Mutations in an antibody Fv designed against a response regulator receiver

Target, a response regulator receiver from Bacteroidota: MRNLKNLLVDDDEISLMLSEMMFEKDSFFEEPKKFLDGTYALEYLKQDYSDDKTYAIILDINMPLMNGWEFLESIEPFVSAQNTYVFMLSSSSDQSDIEKSNTIDLVKGYFTKPLQTEHLNKIQELINK

Starting Fv: VH: EVQLQQSGAELVRPGSSVKISCKGSGYSFSLAYINWVKQRPGQGLEWIGQIYPNVDLTNYNGKFKGKATLTADKSSSTAYMQLSSLTSEDSAVYFCASFMYIRSERKDFWGQGTSVTVSS VL: DIVLTQSPASLTVSLGQRATISCRASESLKLHRTNVVHWYQQKPGQPPKLLIYRASYLASGIPARFSGSGSRTDFTLTINPVEADDVATYYCQQDYQYPFTFGGGTKLEIK

Co-folded model of the target and the binder:
């Protein structure tokens, strides 16, 4: 738990700023790593990923080069669901997206924007189990 | 609005080193991917490398490994490129540039360029 | 490395005419649903200026007489009509994969 890496992946800078503010208010979470682009988040994980770390990834669905689903497909070959917790963060509660997220082992939750205290509490619960 | 301000022209001797700065102003230096681009007089553009200061992630063009070293200081919103073991081949204008996607729109911000002249 | 080959190396056109510049990539630049290739204009003594991104999207503040097209390996920048302010060198650039690369440039002149 002390080696927890929080990643925010979203092409909206305001969304990143608001999510970062929520993490800064919470004493459990360290400062998140921010990415405006899934391709750069992917590059970071390729270099940083280790089995002895824990990753919490807050992932937007709609992004221009690599959407949230494509990002998940790209990391699946080298990350483990044992130490990698993905939470989709979307501006809408599209039922087809919610259903799709439930079929993916890496995805541990689906949140509607903006990121809220209750979401951080759920993340902490899942990681501390 | 993001602006990138580069340090001034350098006249240096062969075998020495030079460090060029690229200072960001505006709201999002911590989200910027700072690229460095070389342009020799009358010639095209050559990508040197990129640094993402948020996590100190660097990627280099293999041609410039050992020649260029990229660093950044988030607290001063400044990226740096050091060029070592200078030769006449290193005489060029060097640009820093941020290539970003914000809400699906590509936004480019370019520094004004820094002229480096290596004279014997 | 991905090589970007531009043609022609220089181009002379009359005011009001169409200019067409080609960029060919040694490998496909298509990432999922988009082509990761961009067009820049550079005037002497100035940094490059983004014109077109992801092959066909017009950058903010760029006149609609600039357009881009193409897919995978073959891309085109079109300037129509050409104006006096368009005298410059034009570059294609890819940031599809490291290392990022530029085309060799096309110098546009007006008769």
């Amino acid at each position: 738990m002390r080696n927890l890496k929080n990643l925010l992946v979203d092409d909206d800078e305001i969304s990143l700023m608001l999510s970062e503010m929520m993490f800064e208010k919470d004493s459990f979470f360290e400062e998140p790593k921010k990415f405006l682009d899934g391709t750069y988040a992917l590059e970071y994980l390729k270099q940083d990923y280790s089995d002895d770390k824990t990753y919490a990834i807050i992932l937007d669905i709609n992004m221009p080069l690599m959407n949230g689903w494509e990002f998940l497909e790209s990391i699946e070959p080298f990350v483990s669901a044992q130490n990698t917790y993905v939470f989709m963060l979307s501006s809408s509660s599209d039922q087809s997206d919610i259903e799709k997220s439930n079929t993916i082992d890496l995805v541990k939750g689906y949140f509607t924007k903006p990121l809220q205290t209750e979401h951080l509490n759920k993340i902490q619960e899942l990681i501390n189990k | 609005e993001v602006q990138l301000q580069q340090s001034g022209a350098e006249l240096v001797r062969p075998g020495s080193s030079v460090k060029i700065s690229c200072k960001g102003s505006g709201y999002s230096f911590s989200l910027a991917y700072i690229n460095w681009v070389k342009q020799r007089p009358g010639q095209g553009l050559e990508w040197i490398g990129q640094i993402y200061p948020n996590v100190d992630l660097t990627n280099y063009n293999g041609k410039f490994k050992g020649k260029a070293t990229l660093t950044a200081d988030k607290s001063s919103s400044t990226a740096y490129m050091q060029l070592s073991s200078l030769t006449s081949e290193d005489s060029a204008v060097y640009f820093c540039a941020s290539f970003m996607y914000i809400r699906s729109e590509r936004k480019d911000f370019w520094g004004q360029g820094t002229s480096v002249t290596v004279s014997s | 490395d991905i090589v970007l080959t531009q043609s022609p190396a220089s181009l002379t056109v009359s005011l009001g005419q169409r200019a067409t510049i080609s960029c060919r990539a040694s490998e496909s630049l298509k990432l999922h649903r988009t082509n990761v290739v961009h067009w820049y204009q550079q005037k002497p003594g100035q940094p490059p200026k983004l014109l077109i991104y992801r092959a066909s999207y017009l950058a903010s503040g760029i006149p609609a007489r600039f357009s881009g097209s193409g897919s995978r390996t073959d891309f085109t920048l079109t300037i129509n009509p050409v104006e006096a302010d368009d005298v410059a060198t034009y570059y294609c650039q890819q940031d599809y994969q490291y290392p990022f690369t530029f085309g060799g440039g096309t110098k546009l002149e007006i008769k």

In the starting model, the heavy chain lay across a target strand (Lys33 to Phe35) and a helix bearing Tyr40, Glu43, Tyr44 and Gln47, and also reached target Asp11 and Glu13. Light CDR1 met target Leu65 in a loop and Glu70 in another helix. Binder residues are labelled heavy or light and numbered sequentially along each chain. All structures and effects on binding were computed, not measured.

The predicted effect of heavy Tyr33→Trp/heavy Tyr52→Trp/heavy Asn59→Asp on binding was strongly unfavorable. In the parent sequence, heavy Tyr33 rested on target Tyr40, while heavy Tyr52 touched target Phe35 and hydrogen-bonded to the Lys34 backbone. The variant could not be placed reliably. Bulkier rings may have crowded this surface, or the aspartate may have been repelled by target Glu43.

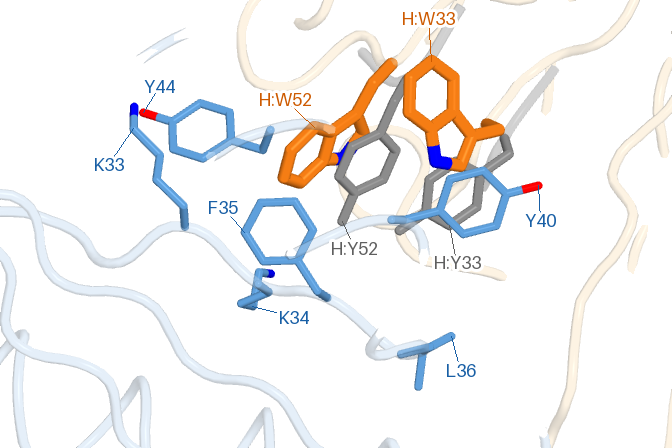
Heavy Tyr52→Trp/heavy Tyr33→Trp laid onto the parent pose, with old side chains gray, new ones orange, and target Lys34, Phe35, Tyr40 and Tyr44 blue. In every panel, a dashed line is a polar contact in that particular model; only those that persist from model to model count as bonds in the text.

Heavy Ser104→Gly/light His32→Tyr/light Val37→Leu pushed predicted binding neither up nor down, and was not kept. The glycine retained a backbone hydrogen bond to target Asp11 but lost the side-chain one. Light Tyr32 added contacts with target Met66 and Ser74, while light position 37 remained without a steady partner. Gains and losses may have cancelled, or each may have been small.

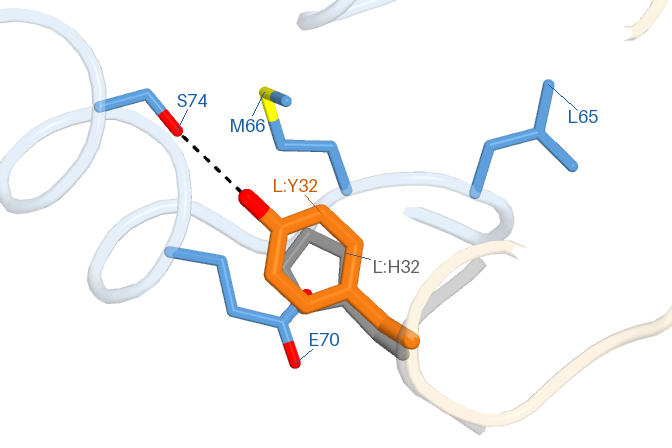
Light His32→Tyr with target Leu65, Met66, Glu70 and Ser74.

Introduced into the parent sequence, heavy Leu31→Phe/heavy Tyr101→Gly/light Tyr98→Met was a major setback for modelled binding. Heavy Leu31 had lain against target Glu13, Lys34 and Leu36, heavy Tyr101 against target Pro64 and Leu65, and light Tyr98 against target Glu43. With these separate patches altered together and no dependable complex, the cause could not be assigned.

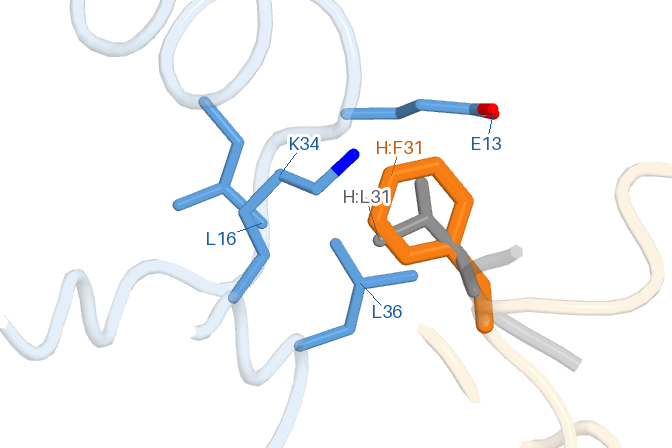
Heavy Leu31→Phe with target Glu13, Leu16, Lys34 and Leu36.

Under light His32→Tyr alone, predicted binding was essentially unaffected. Like histidine, tyrosine lay against target Glu70, but the longer side chain also reached Met66 and hydrogen-bonded to Ser74. These extra contacts brought no evident benefit, and the parent sequence stood.

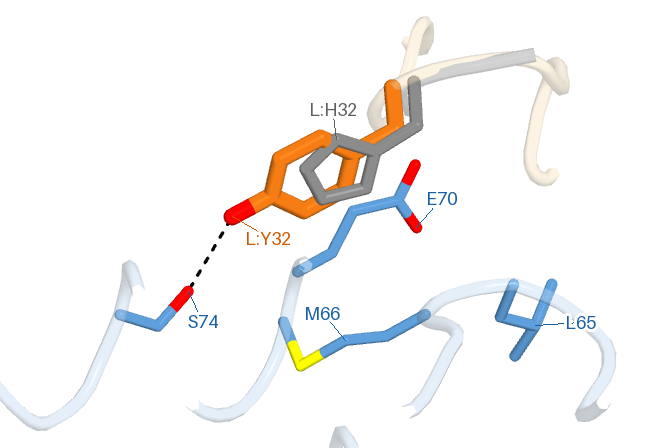
Light His32→Tyr beside target Leu65, Met66, Glu70 and Ser74.

The computed effect of heavy Leu31→Phe/heavy Ser104→Arg/light Arg33→Tyr on binding was very unfavorable. The mutations removed the serine hydroxyl that bonded to target Asp11 and the positive charge that paired with target Glu70, and enlarged the side chain beside target Leu36. Any of these might explain why no convincing complex formed.

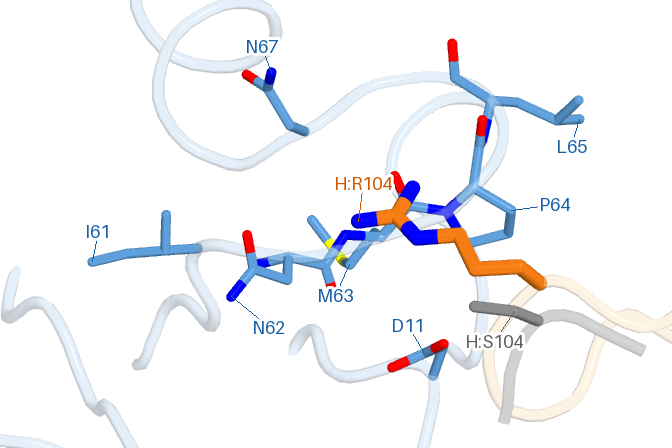
Heavy Ser104→Arg laid onto the parent pose, with target Asp11, Pro64 and Leu65.

Light Leu31→Ala pushed predicted binding sharply downward. The leucine had packed against target Leu65, and with only a methyl group left, no reliable binding mode emerged. This single mutation suggested that the leucine helped to cover the hydrophobic target loop or to shape light CDR1.

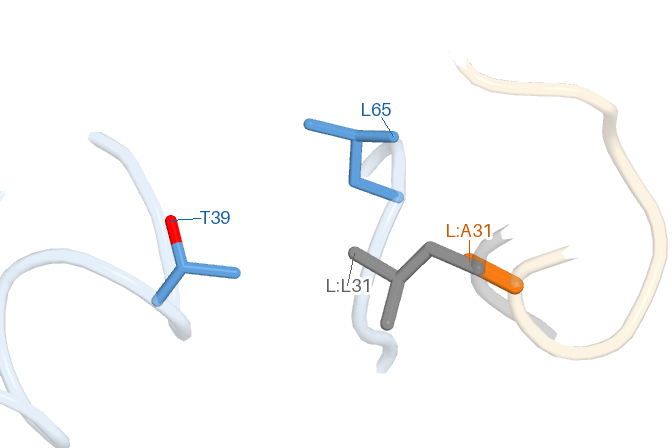
Light Leu31→Ala with target Thr39 and Leu65.

Heavy Tyr52→Leu/heavy Asn54→Tyr/heavy Ile102→Tyr was a setback for modelled binding. Heavy Leu52 touched target Phe35 and Tyr40 but had no hydroxyl to offer the Lys34 backbone. Heavy Tyr54 hydrogen-bonded to the target backbone at Pro32 and Lys34, whereas heavy Tyr102 found no lasting partner. Heavy Gln50 also lost its hold on target Tyr40, and the losses apparently outweighed the gains.

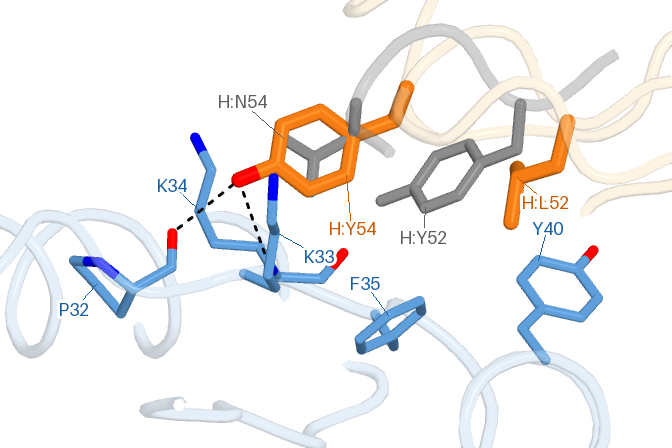
Heavy Asn54→Tyr/heavy Tyr52→Leu with target Pro32, Lys33, Lys34, Phe35 and Tyr40.

Under heavy Asn54→Asp/heavy Ile102→Asn/light His32→Tyr, predicted binding was better, and this variant became the parent sequence. The aspartate preserved the hydrogen bond to the target Lys34 backbone and added a salt bridge to that lysine. Heavy Asn102 bonded to the backbone of target Glu13, a residue the isoleucine had only grazed, and light Tyr32 again reached target Met66. Target Tyr40 exchanged its contact with heavy Gln50 for one with heavy Tyr52. Since the light mutation had been neutral alone, the benefit probably involved one or both heavy mutations.

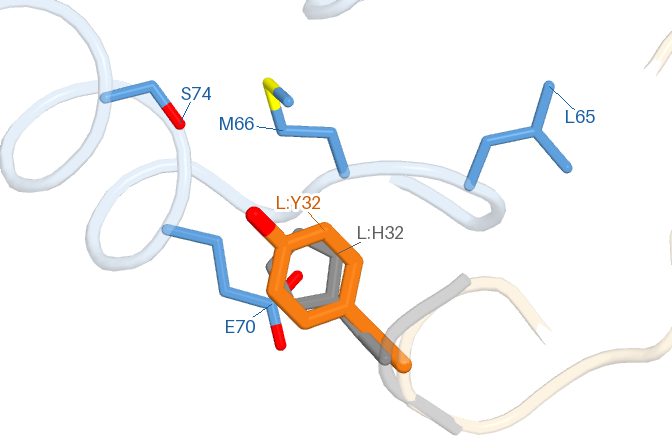
Light His32→Tyr among target Leu65, Met66, Glu70 and Ser74.

The predicted effect of heavy Tyr52→Phe/light Leu31→Ile/light Thr34→Ala on binding was strongly unfavorable. Lacking the hydroxyl, heavy Phe52 lost both the bond to the target Lys34 backbone and the contact with Phe35, keeping only Tyr40. Both light positions merely brushed target Leu65 before and after. The hydroxyl was thus a plausible cause, though it was not tested separately.

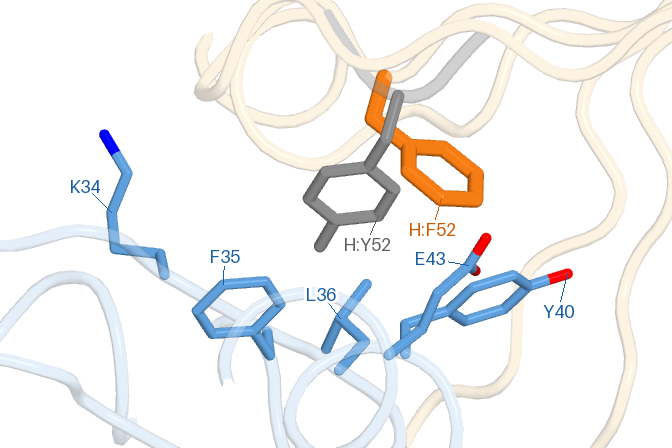
Heavy Tyr52→Phe with target Lys34, Phe35 and Tyr40.

Heavy Asp54→Gln/heavy Ser104→Arg/light Tyr32→Trp moved computed binding downward. The neutral glutamine lay along target Lys33 and Lys34 without the salt bridge or the backbone hydrogen bond. Heavy Arg104 touched target Pro64, as the serine did in this parent, and light Trp32 traded target Met66 for Glu73 while staying on Glu70. The lost polar contacts with the lysine offered the simplest explanation.

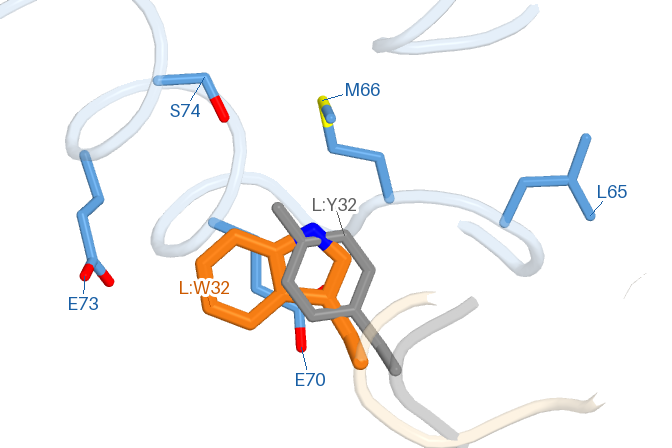
Light Tyr32→Trp with target Met66, Glu70 and Glu73.

Introduced into this parent sequence, heavy Met100→Ile was a setback for predicted binding. The flexible methionine had reached target Leu36, which the shorter, branched isoleucine did not. Heavy Tyr27 also slipped from target Glu13 and Met17, and heavy Tyr101 from target Leu65, suggesting that neighboring side chains had shifted.

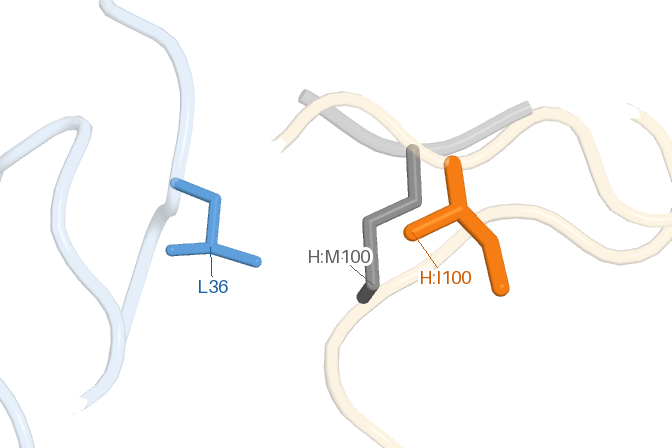
Heavy Met100→Ile with target Leu36.

Under heavy Tyr27→Phe/heavy Leu57→Tyr/light Leu31→Phe, modelled binding was much worse. Heavy Phe27 gave up the tyrosine's hydrogen bond to target Glu20 and its packing against Glu13 and Met17. Heavy Tyr57 bonded to target Gln47 but left Glu43, and light Phe31 settled against target Thr39 and Met66. Heavy Asp54, though unchanged, lost both polar links to target Lys34, so the larger rings may have displaced the Fv.

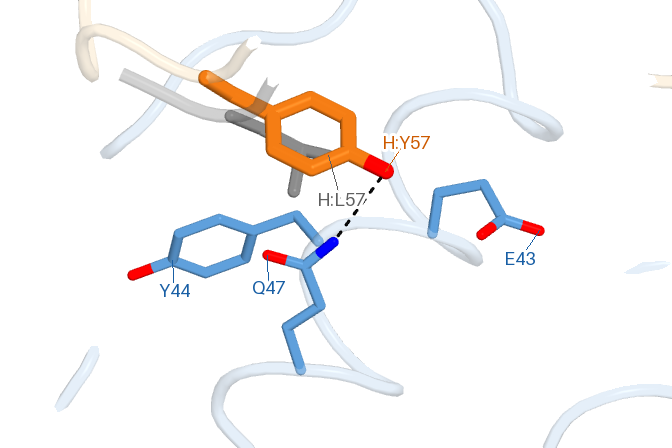
Heavy Leu57→Tyr with target Glu43, Tyr44 and Gln47.

The computed effect of heavy Ser28→Thr/heavy Val55→Ala/heavy Arg106→Leu on binding was favorable, and all three were carried forward. Heavy Thr28 hydrogen-bonded to target Glu13, which the serine had scarcely reached. Heavy Ala55 left target Lys33 but stayed against Phe35 and Tyr44, and heavy position 106 had no regular partner in either form. Heavy Leu31 gained packing against target Glu13 and Met17 as heavy Tyr27 lost it, and heavy Asn102 lost its bond to the target backbone. Heavy Asp54 now also packed against target Lys34, perhaps because the small alanine let the loop sit closer.

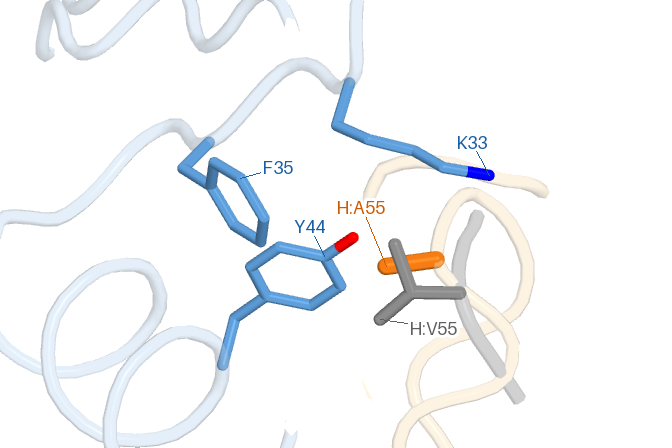
Heavy Val55→Ala with target Lys33, Phe35 and Tyr44.

Heavy Met100→Ile, tried in the new parent sequence, pushed predicted binding upward and was retained. Here the methionine no longer touched target Leu36, so replacing it cost no contact, which may explain why the earlier penalty disappeared. The isoleucine did not engage the target either, leaving the gain itself unexplained by contacts.

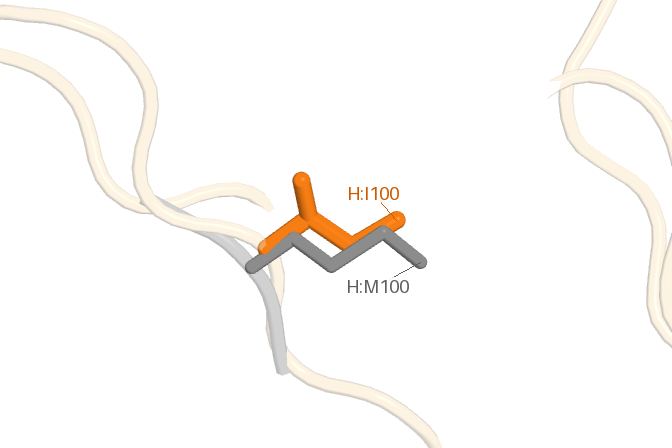
Heavy Met100→Ile, with no target residue near enough to be drawn.

Heavy Tyr101→Arg/light Arg33→Asp/light Thr34→Ser was a large setback for modelled binding. Heavy Arg101 left target Pro64 for Tyr40 and a salt bridge with Asp37. Light Asp33 lost the salt bridge to target Glu70, light Ser34 only skimmed target Leu65, and light Tyr32 came away from target Met66. The new ion pair apparently could not offset the loosening of light CDR1.

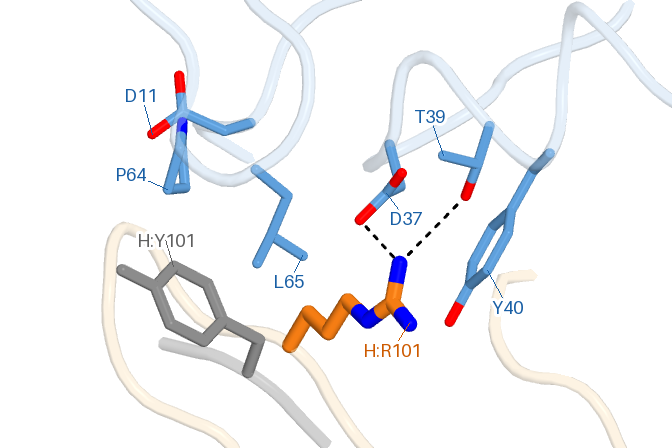
Heavy Tyr101→Arg with target Asp37, Tyr40 and Pro64.

Under heavy Tyr52→Glu/light Tyr32→Glu/light Arg33→Asp, predicted binding was far worse, and the Fv had no well-defined placement. The variant lacked the rings that had covered target Phe35, Tyr40 and Met66. It also set two carboxylates near target Glu70, probably turning attraction into repulsion.

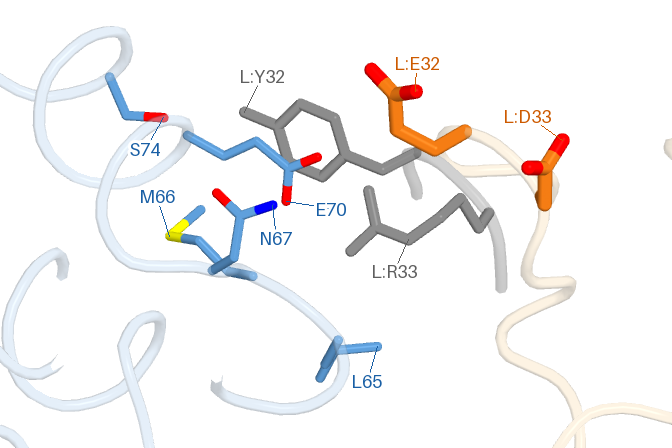
Light Tyr32→Glu/light Arg33→Asp laid onto the parent pose, with target Met66, Glu70 and Ser74.

The best design overall carried heavy Thr28, Asp54, Ala55, Ile100, Asn102 and Leu106 with light Tyr32. Its interface was modelled with confidence, and its predicted binding was far better than that of the starting Fv.

Final Fv: VH: EVQLQQSGAELVRPGSSVKISCKGSGYTFSLAYINWVKQRPGQGLEWIGQIYPDADLTNYNGKFKGKATLTADKSSSTAYMQLSSLTSEDSAVYFCASFIYNRSELKDFWGQGTSVTVSS VL: DIVLTQSPASLTVSLGQRATISCRASESLKLYRTNVVHWYQQKPGQPPKLLIYRASYLASGIPARFSGSGSRTDFTLTINPVEADDVATYYCQQDYQYPFTFGGGTKLEIK

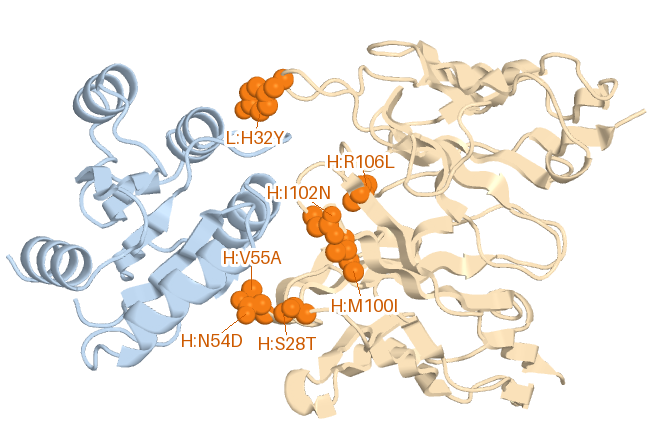
The final complex, with the target pale blue, the binder pale orange, and side chains that differ from the start as orange spheres.

The predictions favored a heavy CDR2 fitted closely to the target strand and adjoining helix. This meant a tyrosine at heavy 52, offering a ring to target Phe35 and Tyr40 and a hydroxyl to the Lys34 backbone, a short acid at heavy 54 for that lysine, a small residue at heavy 55, and leucine at heavy 57 along the helix. Heavy Thr28 supplied a hydrogen bond to target Glu13, while heavy Leu31, Tyr33 and Tyr101 covered target Leu36, Tyr40 and Pro64, respectively. In the light chain, the models favored leucine at 31 against target Leu65 and a positive charge at 33 opposite target Glu70, and accepted histidine or tyrosine at 32.

The predictions argued against trimming light Leu31 to alanine. Variants that replaced heavy Tyr52, put acids near target Glu70 or swapped interface leucines for aromatic rings also fared poorly, although these changes always came with others. Heavy Met100→Ile hurt in one parent sequence and helped in another, so a rejected mutation may deserve another test once its surroundings have changed.